# Shaping a minibinder against TonB

The binder covered a stretch of β-sheet and its flanking helices on the energy transducer TonB from *Thiomicrorhabdus indica*. This surface offered two strand edges for backbone pairing, with hydrophobic side chains set among polar and charged ones. Nothing was tested at the bench: all structures and outcomes are computed predictions.

Target sequence: MSSQKMVQKTKPLKPKYSAKQVMSAEQAYLSELRRQIMRYAQDSYPRRAKRRHWEGEVVVSFVLNRDGTISNVTLVNSSQREILDKAALSIFTEQMKKRFKAFPPEIQRQNWNISVPVNYHLR

Starting binder, 89 residues: QDLPYEVEEEGDRLIFYFPYPKSSRGFELKDGRMYFELDGKLYKARYERLGDRYRVTILDVDDPERVKEKFVSILRSLANSIYLFNKLQ

A model of the two together, with the target as the first chain:
């Protein structure tokens, strides 16, 4: 029976962080990301769109890399208004300059594929 | 896991076919338009569901090989993405 007497060489992959620690860090990171995106969306709501009462939801997909860079920014659900669509994309490409913050150590992913709704809604 | 796809060139357009992603709990592609940036140019694409596949037509393609590579990367990102809801407290 015993067999494994020769190859116990690979070190066991023991998690440095508990599942609760990882989940808490991920939730905090995503909450901060979403809040920043929402703030930029409100700041970038086009004046002409506001005057015409144009509202809508744009879904943007992207990859968030471990070093905080953002790649593959893609509009995947149009609001049907090109001015709002371009405003939503500009959040990532111009305001954030394709960058957020690096992952904290509890987040061990190399990248994270994210889709987020950007809402343009008048009070 | 790999997302299989087929691609055709037609004039200045690229046409992709790929399986309808299973998304029972995630985001489903519902709109007829996509936009992505490559090398400073904004590409517009149109997508539609054809039974068990999506067809995406990318317009005004001036570098087919480069655009193919970019779009394949986008497809893998979409297949693996999570959807952030507005009401994280």

Initially, binder Tyr35 paired with the backbone of target Leu75 at one edge, while binder Ile82 and Leu84, in the C-terminal tail, paired with the other. The binder's helix lay across the sheet. Each step modified the baseline, meaning the best design so far. Throughout, swapped residues are the binder's, and the residues they touch are the target's.

## The sheet face and its margins

Step 1 changed leucine 29 to phenylalanine and leucine 78 to asparagine. Leu29, in a loop, had grazed Val76 and Asn77, while Leu78, in the helix, rested on Val76. The variant came out behind in the prediction. It could not be placed reliably, perhaps because polar asparagine made a poor partner for valine.

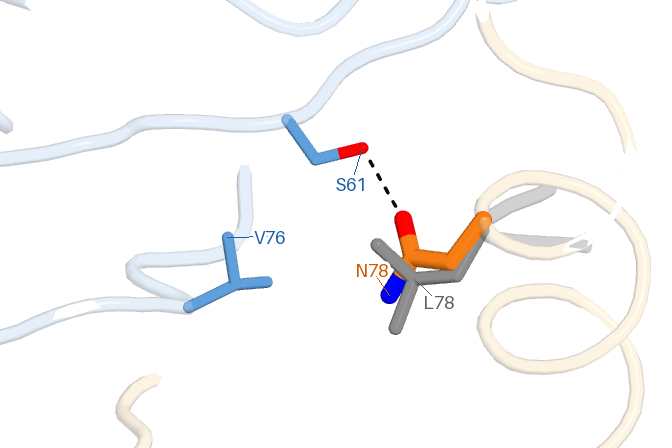
Leucine 78 to asparagine near target Ser61 and Val76, with the old side chain gray, the new one orange and target residues blue. These views use one predicted model apiece and draw its polar contacts as dashes; only those that persist from model to model count as bonds in the text.

Step 2 swapped isoleucine 74 to serine and lysine 87 to tyrosine. Helix residue Ile74 had lain against Thr74; Lys87, in the tail, had no lasting partner. The prediction put this pair behind, with no dependable binding geometry. Serine may have been too small and polar to cover the threonine.

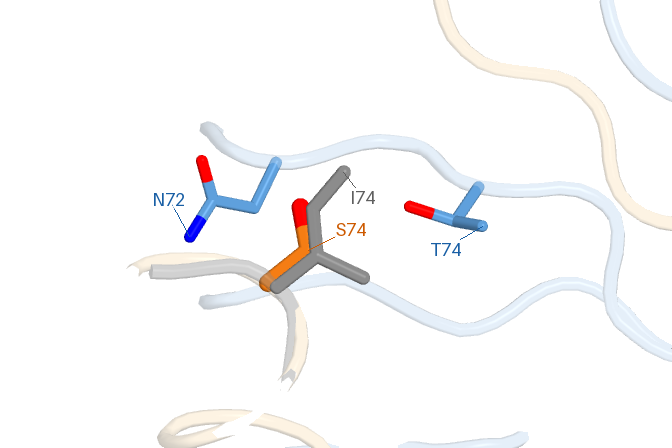
Isoleucine 74 to serine beside target Asn72 and Thr74, with the variant superimposed on the earlier pose.

Step 3 combined isoleucine 74 to valine, asparagine 80 to phenylalanine and asparagine 86 to leucine. Ile74 had covered Thr74, Asn80 had brushed Asn113, and Asn86 had no regular contact. The design came out about level in the prediction, and the baseline stood. Leu86 reached target Ile37, Val116 and Val118, but Val74 lost its contact and Phe80 still only brushed Asn113. Gains and losses may have cancelled.

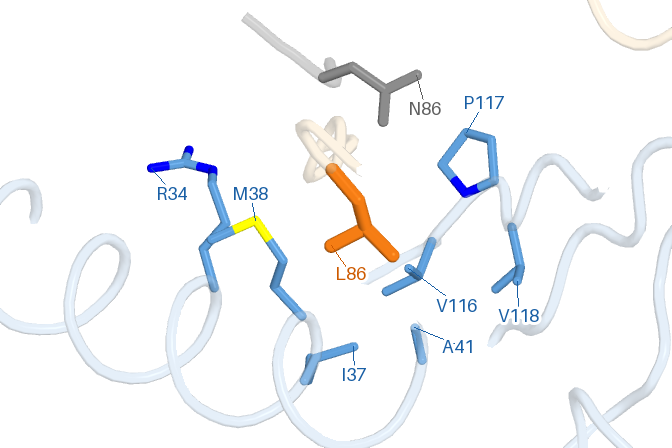
Asparagine 86 to leucine among target Ile37, Val116, Val118 and their neighbors.

Step 4 changed glutamate 37 to isoleucine and asparagine 80 to aspartate. Strand residue Glu37 had formed a salt bridge with Lys98, and Asn80, at the helix end, had skimmed Asn113. This design came out ahead in the prediction and became the baseline. Ile37 only grazed Val73 and Thr93, but Asp80 settled against Asn113, and binder Leu29, Phe85 and Leu88 gained contacts with target Val76, Val116 and Leu30, respectively. Better overall seating apparently outweighed the lost salt bridge.

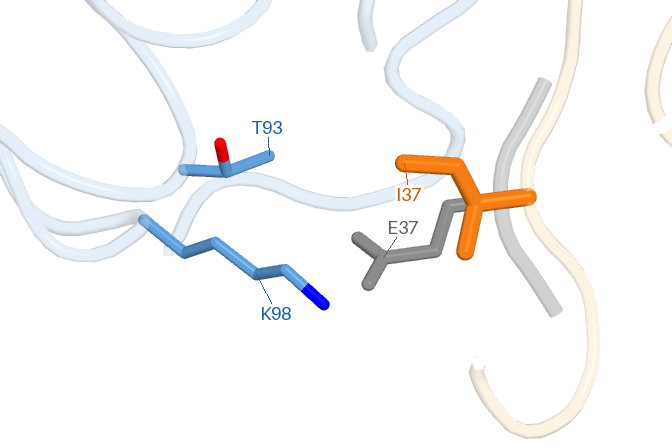
Glutamate 37 to isoleucine near target Thr93 and Lys98.

Step 5 swapped phenylalanine 27 to alanine, leucine 29 to glutamate and serine 81 to tyrosine. Loop residue Phe27 had covered Val59, Val76 and Ser115, and Leu29 had met Val76. Ser81 had nestled against Asn113 and Ile114 while hydrogen-bonding to Ser115. In the prediction, the variant fell far behind. No trustworthy pose emerged; lost hydrophobic cover and crowding at position 81 were both plausible causes.

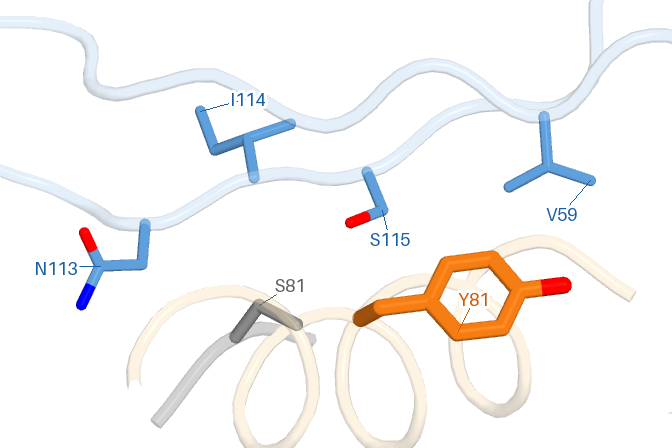
Serine 81 to tyrosine beside target Val59, Asn113, Ile114 and Ser115.

## The two strand edges

Step 6 paired tyrosine 35 to glutamate with leucine 78 to valine. Besides its backbone pairing, Tyr35 had leaned on Leu75, Asp85 and Leu89; Leu78 had touched Val76. The pair came out far behind in the prediction, and its placement was uncertain. A likely difficulty was replacing an aromatic ring with a negative charge near target Glu82 and Asp85.

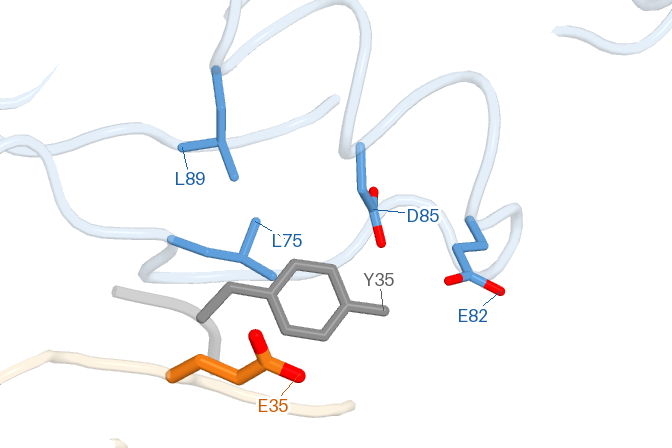
Tyrosine 35 to glutamate among target Leu75, Glu82, Asp85 and Leu89.

Step 7 changed tyrosine 35 to lysine, tyrosine 47 to valine and leucine 84 to isoleucine. Tyr35 had occupied the site just described, strand residue Tyr47 had hydrogen-bonded to Asn77 and the Val76 backbone, and Leu84 had contacted Leu30, Arg34, Ile114 and Val116. The prediction placed the variant behind. Lys35 kept the backbone pairing and formed salt bridges with target Glu82 and Asp85, but lost Leu89. Val47 made no stable contact, and Ile84 lost Arg34. Complementary charge seemingly could not repay these losses.

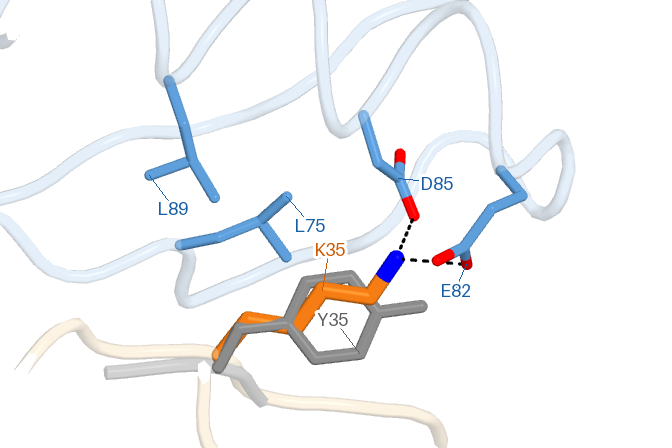
Tyrosine 35 to lysine among target Leu75, Glu82, Asp85 and Leu89.

Step 8 swapped leucine 29 to proline and serine 77 to alanine. Leu29 had rested on Val76, and helix residue Ser77 had hydrogen-bonded to Asn72. This design finished behind in the prediction. Both new residues made only glancing contacts, and binder Phe85 left target Val116. The missing hydroxyl or a proline-constrained loop could have been responsible.

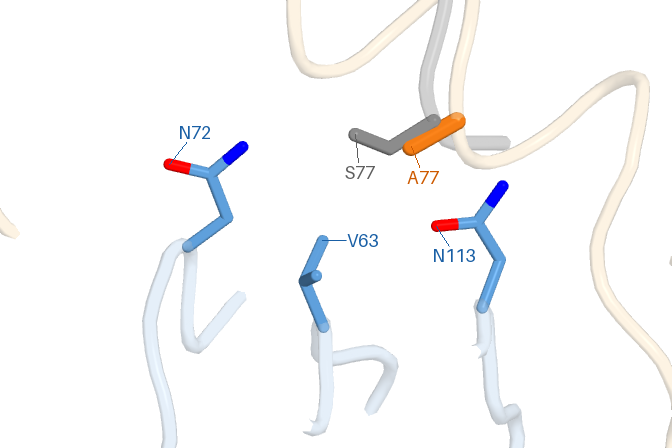
Serine 77 to alanine near target Val63, Asn72 and Asn113.

Step 9 changed aspartate 80 to glutamine and leucine 84 to serine. Asp80 had touched Asn113, while Leu84 had filled its largely hydrophobic site and paired with the Ser115 backbone. The variant came out behind in the prediction. Gln80 hydrogen-bonded to Asn113, but Ser84 held no steady contact, even through its backbone. This suggested that the leucine side chain had helped hold the tail against the strand edge.

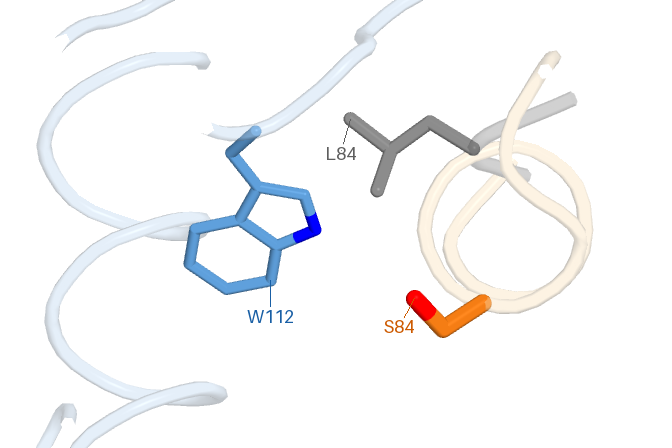
Leucine 84 to serine with target Trp112, the old binder superimposed on the new pose.

Step 10 combined tyrosine 35 to glutamate with isoleucine 82 to valine. Tyr35 had covered Leu75, Asp85 and Leu89; Ile82 had touched Trp112 and made backbone hydrogen bonds with Asn113 and Ser115. The prediction left this design far behind, without a reliable pose. Trimming side chains at both edges may have loosened both anchors at once.

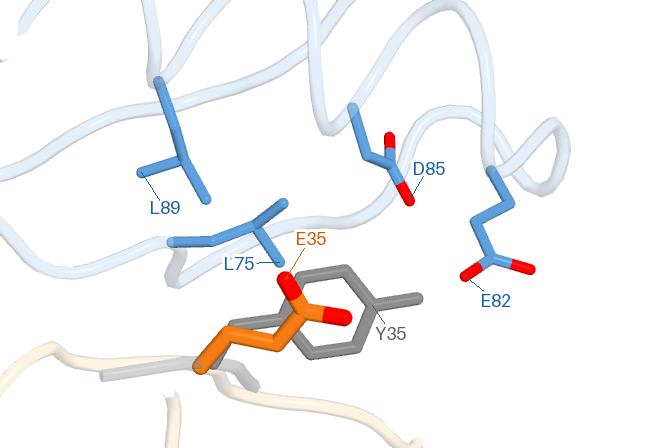
Tyrosine 35 to glutamate beside target Leu75, Glu82, Asp85 and Leu89.

## The hydrophobic patches and their neighbors

Step 11 swapped leucine 78 to glutamine and phenylalanine 85 to methionine. Leu78 had sat on Val76, and tail residue Phe85 had spanned Arg34, Met38, Val116 and Pro117. The result came out far behind in the prediction and could not be positioned with confidence. As in step 1, a polar amide at position 78 was suspect, although losing the ring may also have mattered.

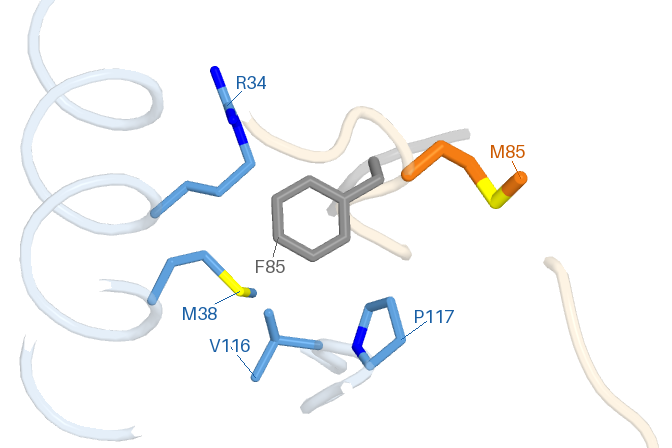
Phenylalanine 85 to methionine among target Arg34, Met38, Val116 and Pro117.

Step 12 changed methionine 34 to phenylalanine and aspartate 80 to glutamate. Strand residue Met34 had lain across Thr74 and Val76, and Asp80 against Asn113. In the prediction this pair landed far behind, with its geometry unresolved. A rigid ring may not have fitted where flexible methionine did, but neither swap was tested alone.

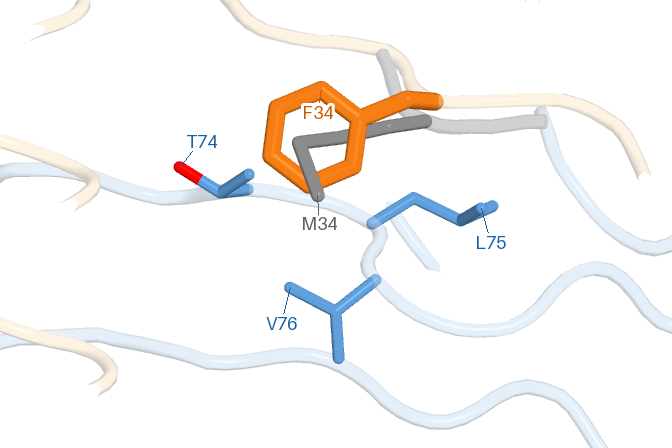
Methionine 34 to phenylalanine beside target Thr74, Leu75 and Val76.

Step 13 swapped tyrosine 83 to isoleucine and phenylalanine 85 to leucine. Tyr83 had covered Val59 and Pro117, next to the patch under Phe85. The variant came out behind in the prediction. Ile83 retained only Pro117, and Leu85 merely brushed Arg34. The smaller side chains probably lacked the reach of the rings.

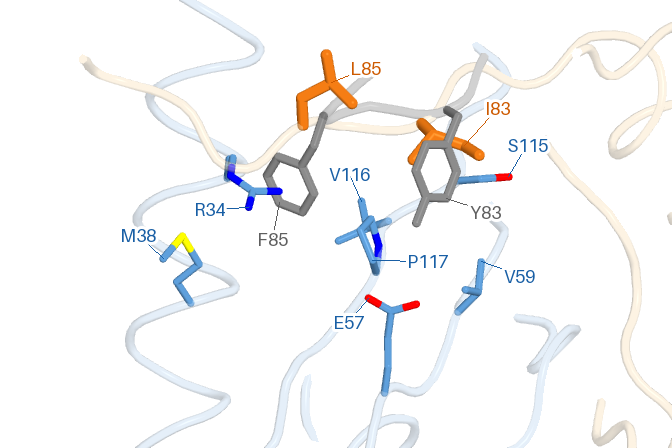
Phenylalanine 85 to leucine and tyrosine 83 to isoleucine near target Arg34, Met38, Val59, Val116 and Pro117.

Step 14 paired tyrosine 35 to glutamate with isoleucine 82 to glutamate. Each old residue had paired with a strand edge, Tyr35 also covering Leu75, Asp85 and Leu89, and Ile82 touching Trp112. The prediction put the design behind. Both backbone pairings survived, and binder Glu82 added a hydrogen bond to Trp112, but Glu35 lost all the tyrosine's packing, a likely cost. The contacts did not explain why this setback was milder than that of step 10.

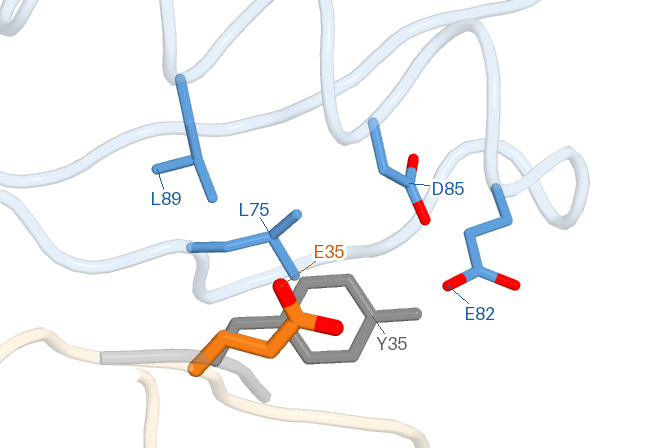
Tyrosine 35 to glutamate with target Leu75, Glu82, Asp85 and Leu89.

Step 15 changed leucine 78 to isoleucine and phenylalanine 85 to tyrosine. Leu78 had met Val76, and Phe85 had met Arg34, Met38, Val116 and Pro117. The variant drew roughly even in the prediction and was not kept. Ile78 preserved the Val76 contact, while Tyr85 only skimmed Arg34 and Pro117, suggesting that close packing at position 85 was dispensable.

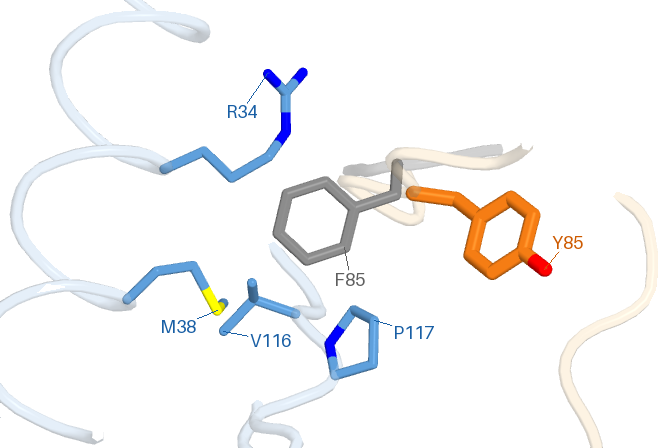
Phenylalanine 85 to tyrosine among target Arg34, Met38, Val116 and Pro117.

Step 16 combined arginine 33 to proline, leucine 78 to valine and isoleucine 82 to lysine. Strand residue Arg33 had loosely followed Leu75 through Ser78, Leu78 had rested on Val76, and Ile82 on Trp112. The design came out far ahead in the prediction and became the baseline.

Pro33 settled on Ser78, Val78 kept Val76, and Lys82 reached Leu30 while retaining Trp112 and the backbone pairing. Binder Asn86 gained hydrogen bonds to target Arg34 and Asn119. Meanwhile, binder Lys44 lost its salt bridge to target Glu82, and binder Phe85 left Val116 and Pro117. Proline may have steadied the backbone and the long lysine helped reseat the tail, but no single swap could be credited.

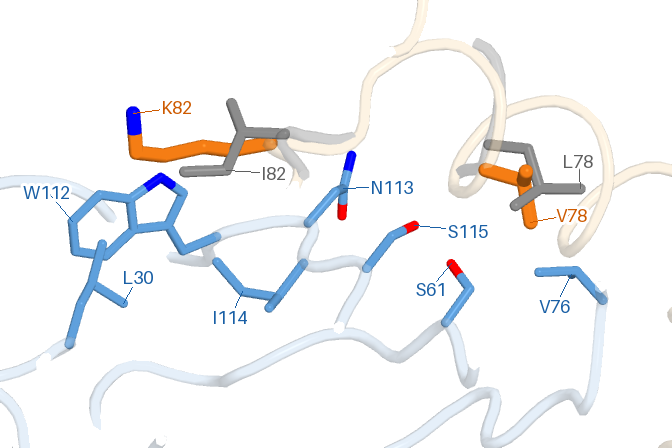
Isoleucine 82 to lysine and leucine 78 to valine near target Leu30, Val76, Trp112, Asn113 and Ser115.

## The binder loop beside target Val76

Step 17 swapped phenylalanine 27 to leucine and proline 33 to arginine. Phe27 had contacted Val59, Val76, Asn77 and Ser115, and Pro33 had touched Ser78. This pair fell behind in the prediction. The restored Arg33 lay against Ser78 and hydrogen-bonded to it, but Leu27 kept only Val76. Reduced cover of the sheet was a plausible cause, as was losing proline's rigidity.

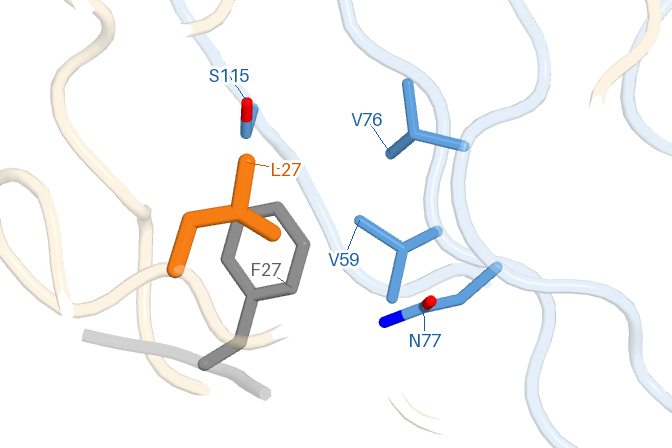
Phenylalanine 27 to leucine among target Val59, Val76, Asn77 and Ser115.

Step 18 changed glutamate 28 to alanine and leucine 29 to phenylalanine. Glu28 had hydrogen-bonded to Asn77 through its backbone, and Leu29 in this baseline had only grazed Val76 and Asn77. The prediction showed little difference, so the baseline stayed. Ala28 kept the bond, which needed no particular side chain. Phe29 pressed against Val76, a gain perhaps offset as binder Leu88 left target Ser31 and Arg34.

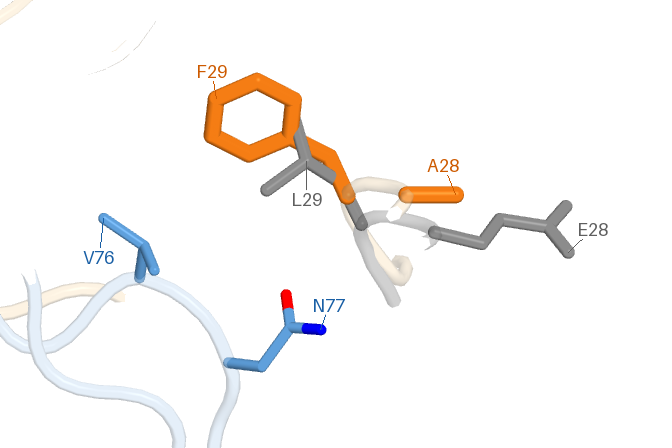
Leucine 29 to phenylalanine and glutamate 28 to alanine beside target Val76 and Asn77.

Step 19 swapped leucine 29 to methionine and alanine 79 to arginine. Leu29 had lightly touched Val76 and Asn77, while helix residue Ala79 had no steady partner. The variant came out ahead in the prediction and was kept. Met29 fitted against Val76, Arg79 found no partner, and a few tail contacts disappeared, including that of binder Lys82 with target Trp112. Flexible methionine may have suited the site, but Phe29 had also reached Val76, so contacts alone did not explain the gain.

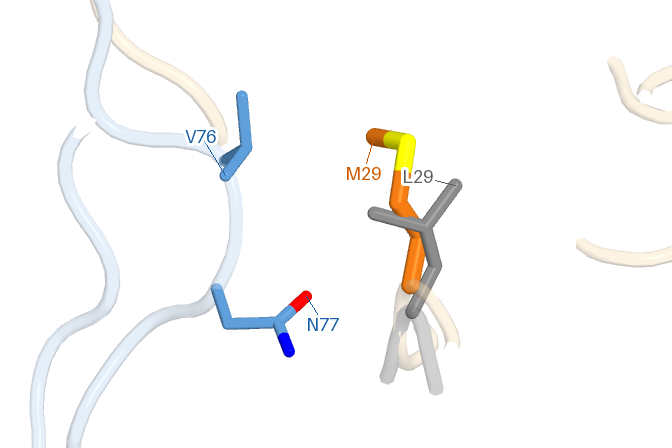
Leucine 29 to methionine beside target Val76 and Asn77.

## The whole interface

The design from step 19 was the best overall, far ahead of the start in the prediction and with a confidently modelled interface. It carried Ile37 and Asp80 from step 4; Pro33, Val78 and Lys82 from step 16; and Met29 and Arg79 from step 19.

Final binder: QDLPYEVEEEGDRLIFYFPYPKSSRGFEMKDGPMYFILDGKLYKARYERLGDRYRVTILDVDDPERVKEKFVSILRSVRDSKYLFNKLQ

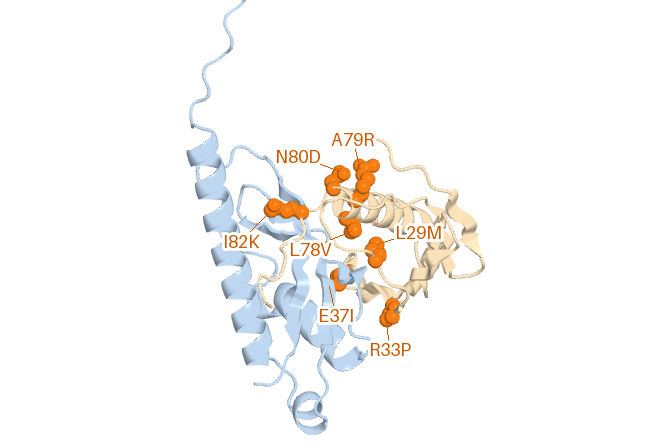
The final complex, with the target pale blue, the binder pale orange and side chains that differ from the start as orange spheres.

The predictions favored a binder that paired with both strand edges: position 35 with target Leu75, and positions 82 and 84 with target Asn113 and Ser115. The preferred side chains were tyrosine at 35 and leucine at 84, with lysine at 82 arriving alongside proline at 33. Between the edges, they favored hydrophobic cover around target Val76, supplied by an aromatic ring at binder position 27, methionines at 29 and 34, and an aliphatic residue at 78. Binder Ile74, the small Ser81 and the aromatic Tyr83 completed the fit.

Designs fell behind in the predictions when they carried a charge at 35, a polar amide at 78, smaller residues at 27 or 83, serine at 74 or 84, or rings at 34 or 81. Because every swap came with others, these are tentative choices to avoid. New salt bridges and hydrogen bonds did not rescue designs that gave up packing at the main anchors.